# Redesigning a minibinder against a Deinococcus barstar family protein

The starting design was a helical minibinder of 67 residues, modelled with its second and third helices lying against a barstar family protein from Deinococcus.

Target sequence: MMDFPHTDELPSGLQPAPAEPRLWAAGARLMFRELELQHVQDKDDLMQALGRDLTLPPHFGHNWDALYDVLSDPATARPEAIHLCHLEAFRTAHPKLAADLLDVLLDAQSERARSGVGLWLLT

Starting binder: SPAEEEAEAEALRDARALLEKVRRSGTLRGLYAESDSVIERLLAMPPGAPKVEEAKEIMFDIFERYN

A model of the two together, with the target as the first chain:
């Protein structure tokens, strides 16, 4: 049996996705998104995937600072889980791009933990 | 097994009953314990059975519309 996350123990770092991540997130009352990295070949592809898969605002600037800002914005942040689909293959194929992405995601996660609005990063 | 099939049918009936309650009240507030019970049972079941998949879709619809 899979345990739901506790709202007073906010996540830090990446964690393994449960077998049914969408259902798990629903039970935990988390917004749920899947970021599909399988076909991302460069930064432009990645920014388009981020905007599409995470439903970012239509005027989202395609840069790392803009990504951090939208993910950590206290006006719009809600408890959320993001399943990073095919992350290991992506890290192997595009190691610098993956490192840059993860730095921003982990920084946003840390800031959201400080403000009490969790970001679960599932792999 | 017959026991697995009955548990699947019960989960689907309960998901449908919850949907009716939420439609009447217009909110999931006050129904979180019932929602949690259905989700926990579905998580314990093997995926793929038609009734299980239908119950999951009902729960996703509830959360999208009323959460």
């Amino acid at each position: 049996m899979m345990d739901f996350p506790h709202t007073d123990e906010l996540p830090s770092g990446l964690q393994p996705a449960p077998a049914e991540p969408r259902l798990w997130a629903a039970g935990a009352r988390l917004m749920f998104r899947e970021l599909e990295l399988q076909h991302v070949q460069d930064k432009d592809d990645l920014m388009q995937a981020l905007g599409r898969d995470l439903t970012l605002p239509p005027h989202f600037g395609h840069n790392w600072d803009a990504l951090y800002d939208v993910l950590s914005d206290p006006a719009t942040a809600r408890p959320e889980a993001i399943h990073l689909c095919h992350l290991e293959a992506f890290r192997t194929a595009h190691p610098k791009l993956a490192a840059d992405l993860l730095d921003v995601l982990l920084d946003a996660q840390s800031e959201r933990a400080r403000s009490g609005v969790g970001l679960w990063l599932l792999t | 097994s017959p026991a697995e099939e009955e548990a699947e049918a019960e989960a689907l009936r309960d998901a449908r009953a919850l949907l009716e309650k939420v439609r009447r009240s217009g909110t999931l507030r006050g129904l979180y314990a019932e929602s949690d019970s259905v989700i926990e049972r579905l998580l314990a079941m093997p995926p793929g059975a038609p009734k299980v998949e239908e119950a999951k879709e009902i729960m996703f619809d509830i959360f999208e519309r009323y959460n």

From binder helix 2, Ile39, Glu40 and Leu43 packed against target Phe4. Ile39 and Leu43 also met Leu23 on a target helix, and Ile39 reached Gly27. Binder Tyr32 rested on target Arg29, which formed a salt bridge with binder Asp36. From helix 3, Lys56 paired with target Glu20 and lay against Leu23, Phe60 covered target Arg22, Leu23 and Ala26, and Phe63 touched Ala26.

All structures and effects described here were calculated, and none came from experiment. Each trial made replacements in the binder and was compared with the parent sequence, meaning the best design up to that point.

## The two contact helices

Trial 1 combined Asp36Glu with Leu43Phe and was predicted to weaken binding. No reliable pose emerged. A longer acid might have disturbed the salt bridge to target Arg29, or the ring might have crowded target Phe4 and Leu23, but the two effects could not be separated.

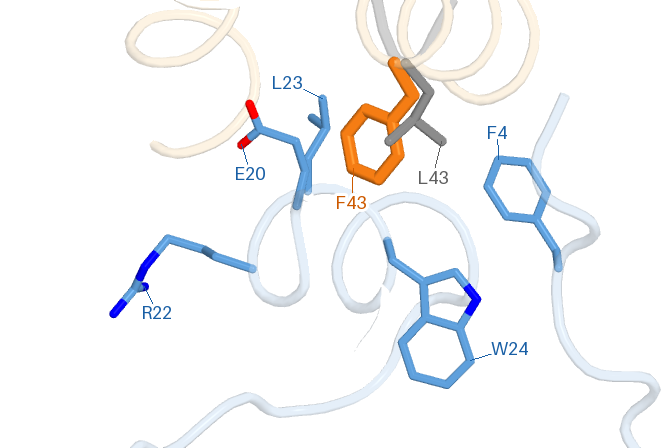
Leu43Phe laid onto the parent's pose near target Phe4 and Leu23, with the old side chain gray, the new one orange and target residues blue. Dashes in these pictures mark polar contacts in a single prediction; some don't hold up in repeat predictions, and the text doesn't count them.

In trial 2, Phe60Leu gave a predicted loss. Leucine kept the contacts with target Arg22 and Leu23 but fell short of Ala26, suggesting that the ring's extra reach was useful in this background.

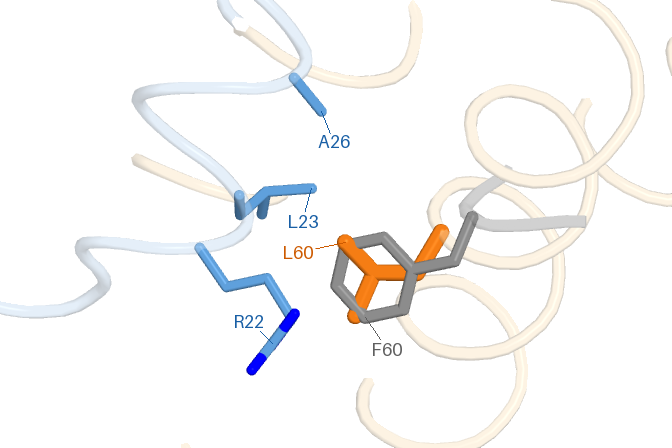
Phe60Leu beside target Arg22, Leu23 and Ala26.

## The edge near target Gly27 and Arg29

Trial 3 introduced Asp36Gln and Glu40Ser, and predicted affinity increased. Position 36 gave up its salt bridge with target Arg29, instead packing on Phe4 and hydrogen bonding to the Gly27 backbone. Ser40 traded the glutamate's contact with Phe4 for a hydrogen bond to the backbone of target Met2. Neutral polar groups may have suited this surface better than acids, since they cost less to withdraw from water. Both replacements entered the parent sequence.

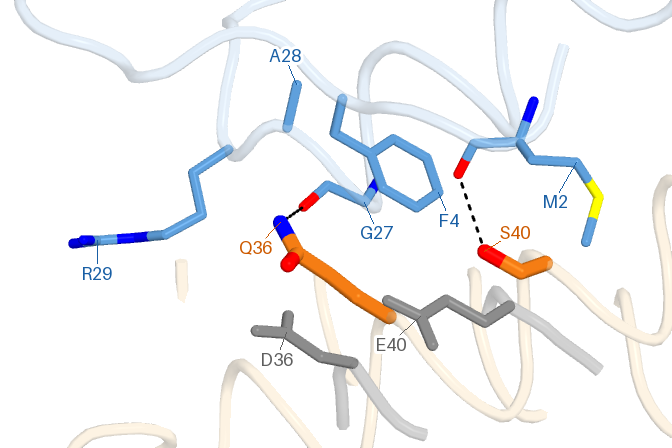
Asp36Gln and Glu40Ser with target Met2, Phe4, Gly27 and Arg29.

Tyr32Phe, in trial 4, left predicted affinity about the same and was not kept. The parent's tyrosine both packed on target Arg29 and hydrogen bonded to it. Phenylalanine preserved only the packing, so the hydroxyl appeared dispensable.

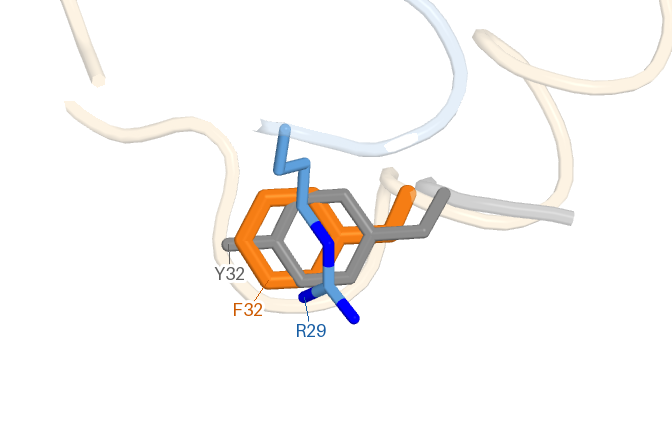
Tyr32Phe next to target Arg29.

Trial 5 tested Tyr32Leu, which also performed much like the parent sequence in silico. Leucine still lay against target Arg29, implying that a nonpolar side chain sufficed without a ring. Tyrosine stayed.

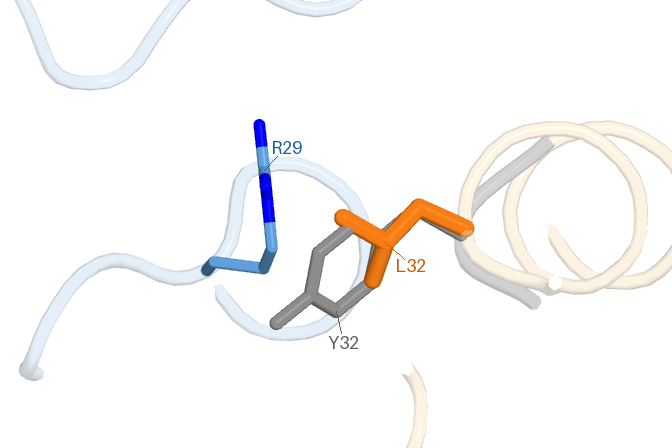
Tyr32Leu next to target Arg29.

## The surface between target Phe4 and Glu20

Trial 6 paired Leu43Tyr with Asn67Gln and produced a large predicted loss, with no dependable pose. Leu43 had fitted against target Phe4, Glu20 and Leu23, whereas Asn67 only grazed target Arg29. A poor fit of the bulky tyrosine was the likelier cause, though it was not tested alone.

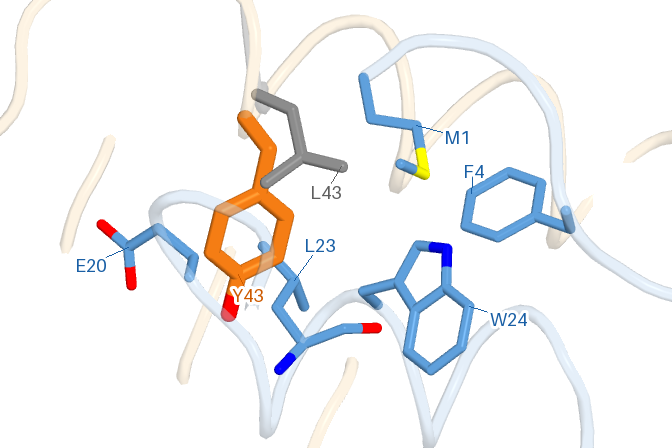
Leu43Tyr laid onto the parent's pose among target Phe4, Glu20 and Leu23.

Leu43Ala and Phe60Tyr, in trial 7, were predicted to destabilize the complex severely. Again the binder could not be placed with confidence. Alanine would remove most of the leucine's packing surface, while tyrosine would add a hydroxyl to the ring that met target Arg22 and Leu23. Either could have contributed.

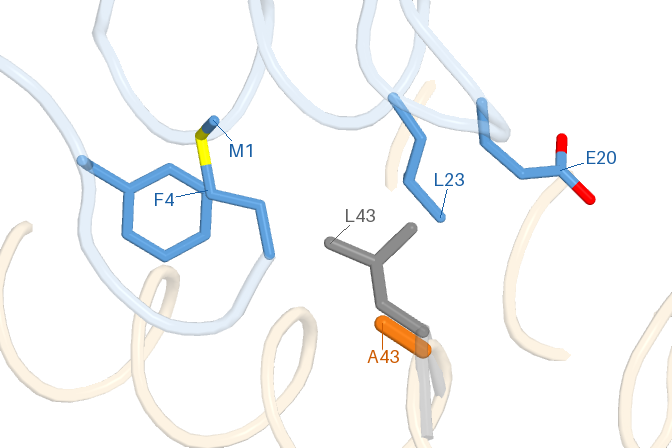
Leu43Ala laid onto the parent's pose near target Phe4, Glu20 and Leu23.

## The start of helix 2

In trial 8, Ser35Met brought a large predicted gain and was carried forward. Serine had made no steady target contact, and methionine only brushed target Ala26 and Arg29, while binder Phe63 gained packing on Arg29. The flexible, nonpolar side chain may have helped organize this edge, but such light contacts did not fully explain so large an effect.

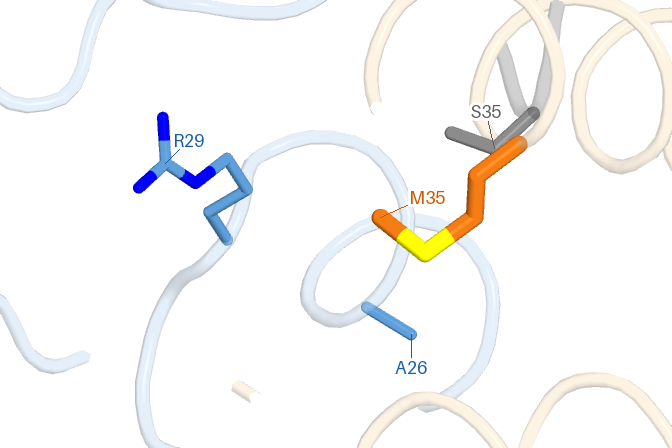
Ser35Met near target Ala26 and Arg29.

Trial 9 combined binder Arg29Asn with Tyr32Phe and outperformed the parent sequence in silico, so both were kept. Neither residue at binder position 29 touched the target steadily. Phe32 added target Gly27 to its contact with target Arg29, while binder Phe60 lost touch with Ala26. Since Tyr32Phe had been neutral earlier, the loop replacement or the new background may have mattered.

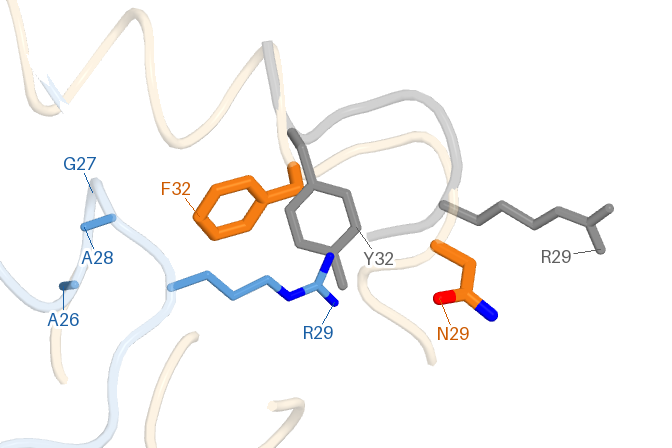
Binder Tyr32Phe and Arg29Asn with target Gly27 and Arg29.

## The patch around target Leu23

With Leu42Ala in trial 10, predicted affinity fell sharply. Leu42 had only skimmed target Leu23, and alanine made no steady contact. Elsewhere, binder Leu43 lost target Phe4, and binder Glu64 lost a salt bridge to target Arg22. These wider changes suggested that Leu42 helped hold the binding helices in position.

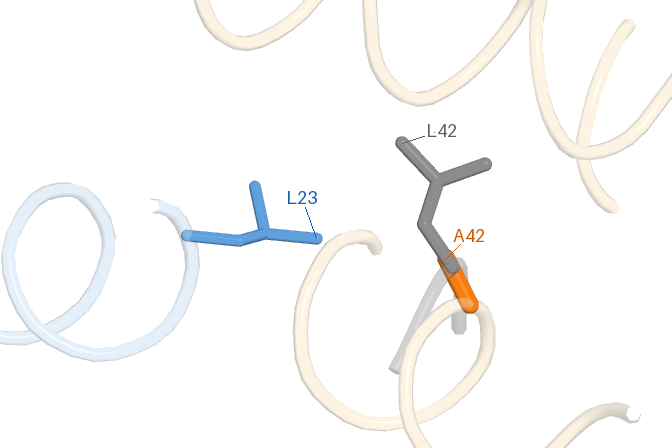
Leu42Ala near target Leu23.

Trial 11 made Ile39Val and Phe60Leu, with no appreciable predicted change, and neither was adopted. Valine retained target Phe4, Leu23 and Gly27 but lost Ala26, against which binder Met35 now packed. Leu60 still met target Arg22 and Leu23. The Glu64 salt bridge disappeared and binder Glu53 approached the like-charged target Glu20, without evident net cost.

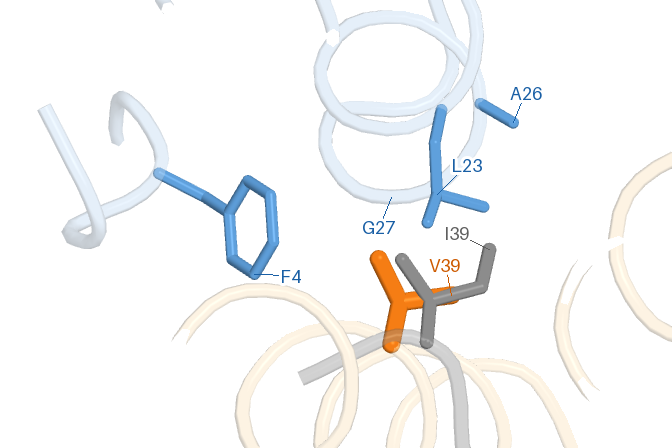
Ile39Val with target Phe4, Leu23, Ala26 and Gly27.

Leu43Val with Phe60His, in trial 12, underperformed badly in silico. Valine kept target Met2 and Glu20 but lost Phe4 and Leu23, and the more polar histidine kept only Arg22. Binder Phe32 and Ile39 also withdrew from target Gly27, and Ile39 from Ala26. New packing by binder Met35 and Gln36 apparently could not offset the reduced cover over Leu23.

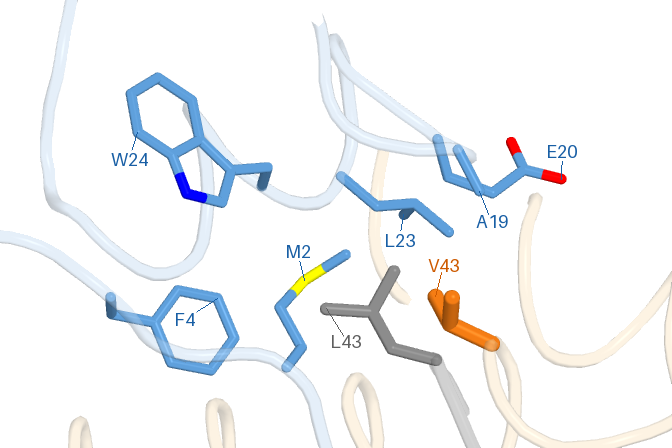
Leu43Val near target Met2, Phe4, Glu20 and Leu23.

Trial 13 introduced Ile39Tyr and Lys56Phe and was predicted to weaken binding greatly. No credible pose remained. Tyrosine was probably too large for the space against target Phe4, Leu23, Ala26 and Gly27, and phenylalanine could not replace the lysine's salt bridge to target Glu20.

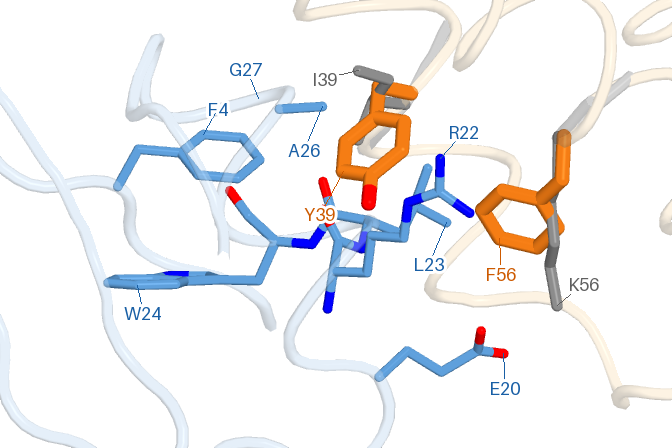
Ile39Tyr and Lys56Phe laid onto the parent's pose near target Phe4, Glu20, Leu23 and Gly27.

In trial 14, Ile39Ala and Glu64Gln caused a large predicted loss. Ala39 reached only target Leu23, and Gln64 gave up the salt bridge with target Arg22. Binder Phe32 lost Gly27 and Asn67 lost a hydrogen bond to target Arg29, although Met35 gained packing on Ala26. Because trial 11 had tolerated losing that salt bridge, the reduced packing at position 39 seemed the likelier cause.

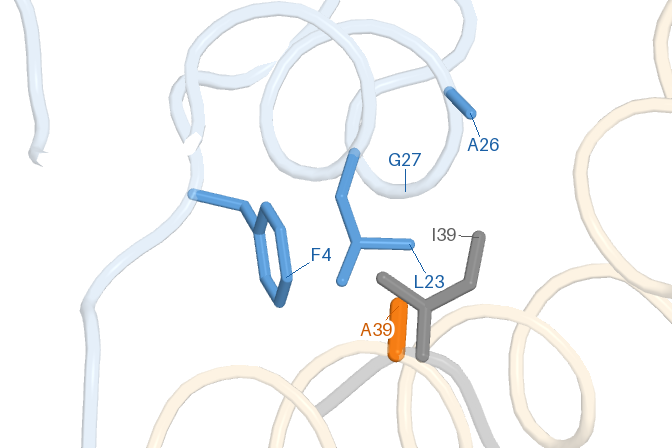
Ile39Ala with target Phe4, Leu23, Ala26 and Gly27.

## Helix 3 and its neighbours in helix 2

Trial 15, Leu42Ile with Phe63Leu, was predicted to destabilize the complex strongly and yielded no reliable pose. Isoleucine branches closer to the backbone and might have altered the support given by Leu42. Leucine at 63 might have been too short to span target Ala26 and Arg29 as the ring had.

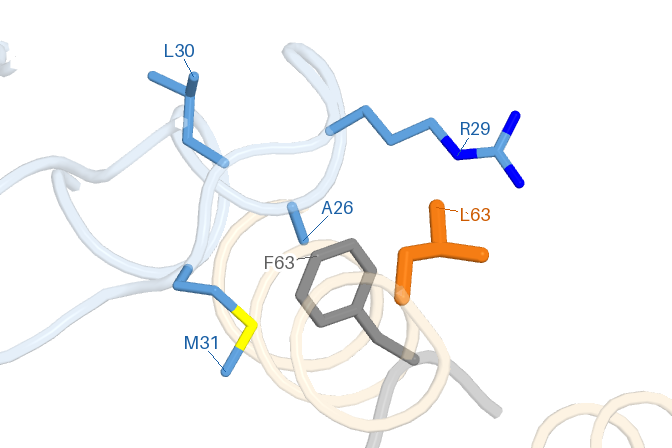
Phe63Leu laid onto the parent's pose near target Ala26 and Arg29.

Predicted affinity dropped steeply with Lys56Met and Glu64Ser in trial 16, and the binding geometry became uncertain. The pair removed the charges that had met target Glu20 and Arg22. Methionine could imitate the lysine's hydrocarbon stem against target Leu23, so lost charge pairing was a plausible explanation.

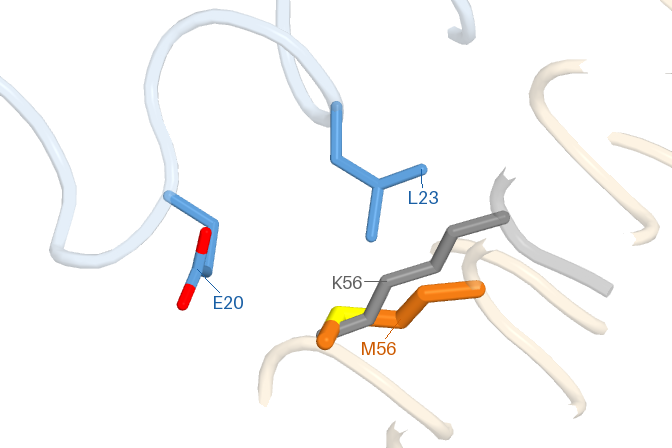
Lys56Met near target Glu20 and Leu23.

Trial 17 tested Ile39Val alone, and predicted binding was essentially unchanged. Valine again held target Phe4, Leu23 and Gly27 while losing Ala26, suggesting that the isoleucine's extra carbon added little. Isoleucine was retained.

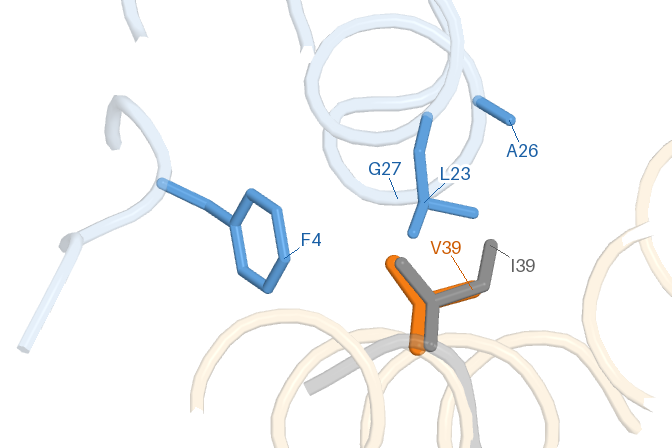
Ile39Val with target Phe4, Leu23, Ala26 and Gly27.

Ile39Leu with Lys56Phe, in trial 18, gave a large predicted loss and no trustworthy pose. Leucine matched isoleucine in size but might have fitted differently between target Phe4 and Leu23. The charge facing target Glu20 was also gone, as in trials 13 and 16, so leucine itself could not be blamed.

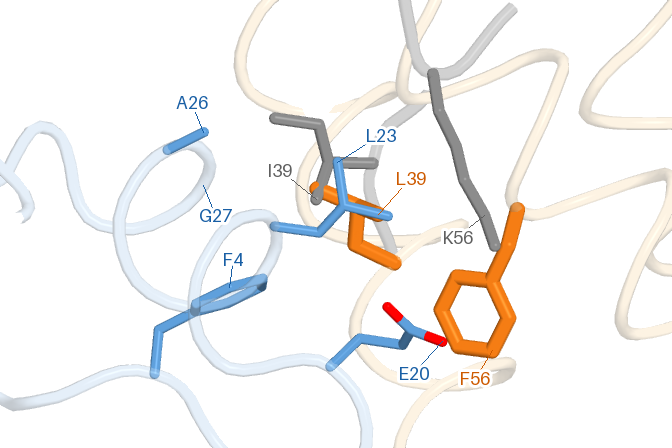
Ile39Leu and Lys56Phe near target Phe4, Glu20 and Leu23.

In trial 19, Phe60Leu alone was about neutral in silico and was not adopted. Leucine preserved the contacts with target Arg22 and Leu23, although binder Leu43 lost target Met2 and binder Glu53 neared target Glu20. Unlike in trial 2, the parent's ring did not reach Ala26, which may explain why shortening it now cost little.

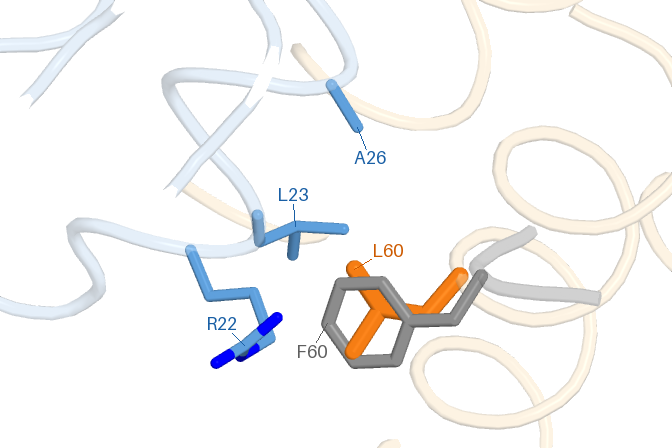
Phe60Leu beside target Arg22, Leu23 and Ala26.

## What the target wants from a binder

The best design came from trial 9 and carried Arg29Asn, Tyr32Phe, Ser35Met, Asp36Gln and Glu40Ser. It far outperformed the starting design in silico, and its interface was modelled with confidence.

Final binder: SPAEEEAEAEALRDARALLEKVRRSGTLNGLFAEMQSVISRLLAMPPGAPKVEEAKEIMFDIFERYN

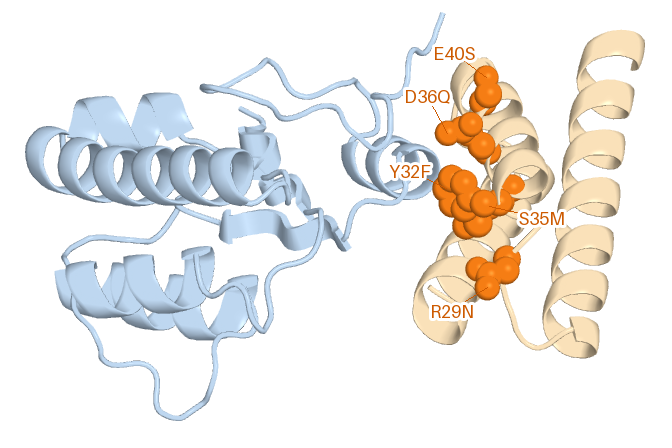
The final complex, with the target pale blue, the binder pale orange and side chains that differ from the start as orange spheres.

The predictions favored closely fitted nonpolar packing over target Phe4, Leu23, Ala26 and Gly27. On the binder, this meant isoleucine or valine at 39, leucine at 43 with Leu42 in support, phenylalanine at 63, and phenylalanine at 60, where leucine served only in the later background. At the edge, they favored methionine at 35, a ring or leucine at 32 against target Arg29, and neutral Gln36 and Ser40 together. Gln36 kept its hydrogen bond to the Gly27 backbone in the final model, while Ser40 packed on Phe4. Lys56 opposite target Glu20 appeared worth preserving, as did, less certainly, Glu64 opposite Arg22.

The predictions disfavored alanine at 42 and every variant that put a ring or alanine at 39 or 43, valine at 43, a polar ring at 60 or an uncharged residue at 56. Apart from Leu42Ala, these warnings rested on paired replacements, so the cost of each remained an inference.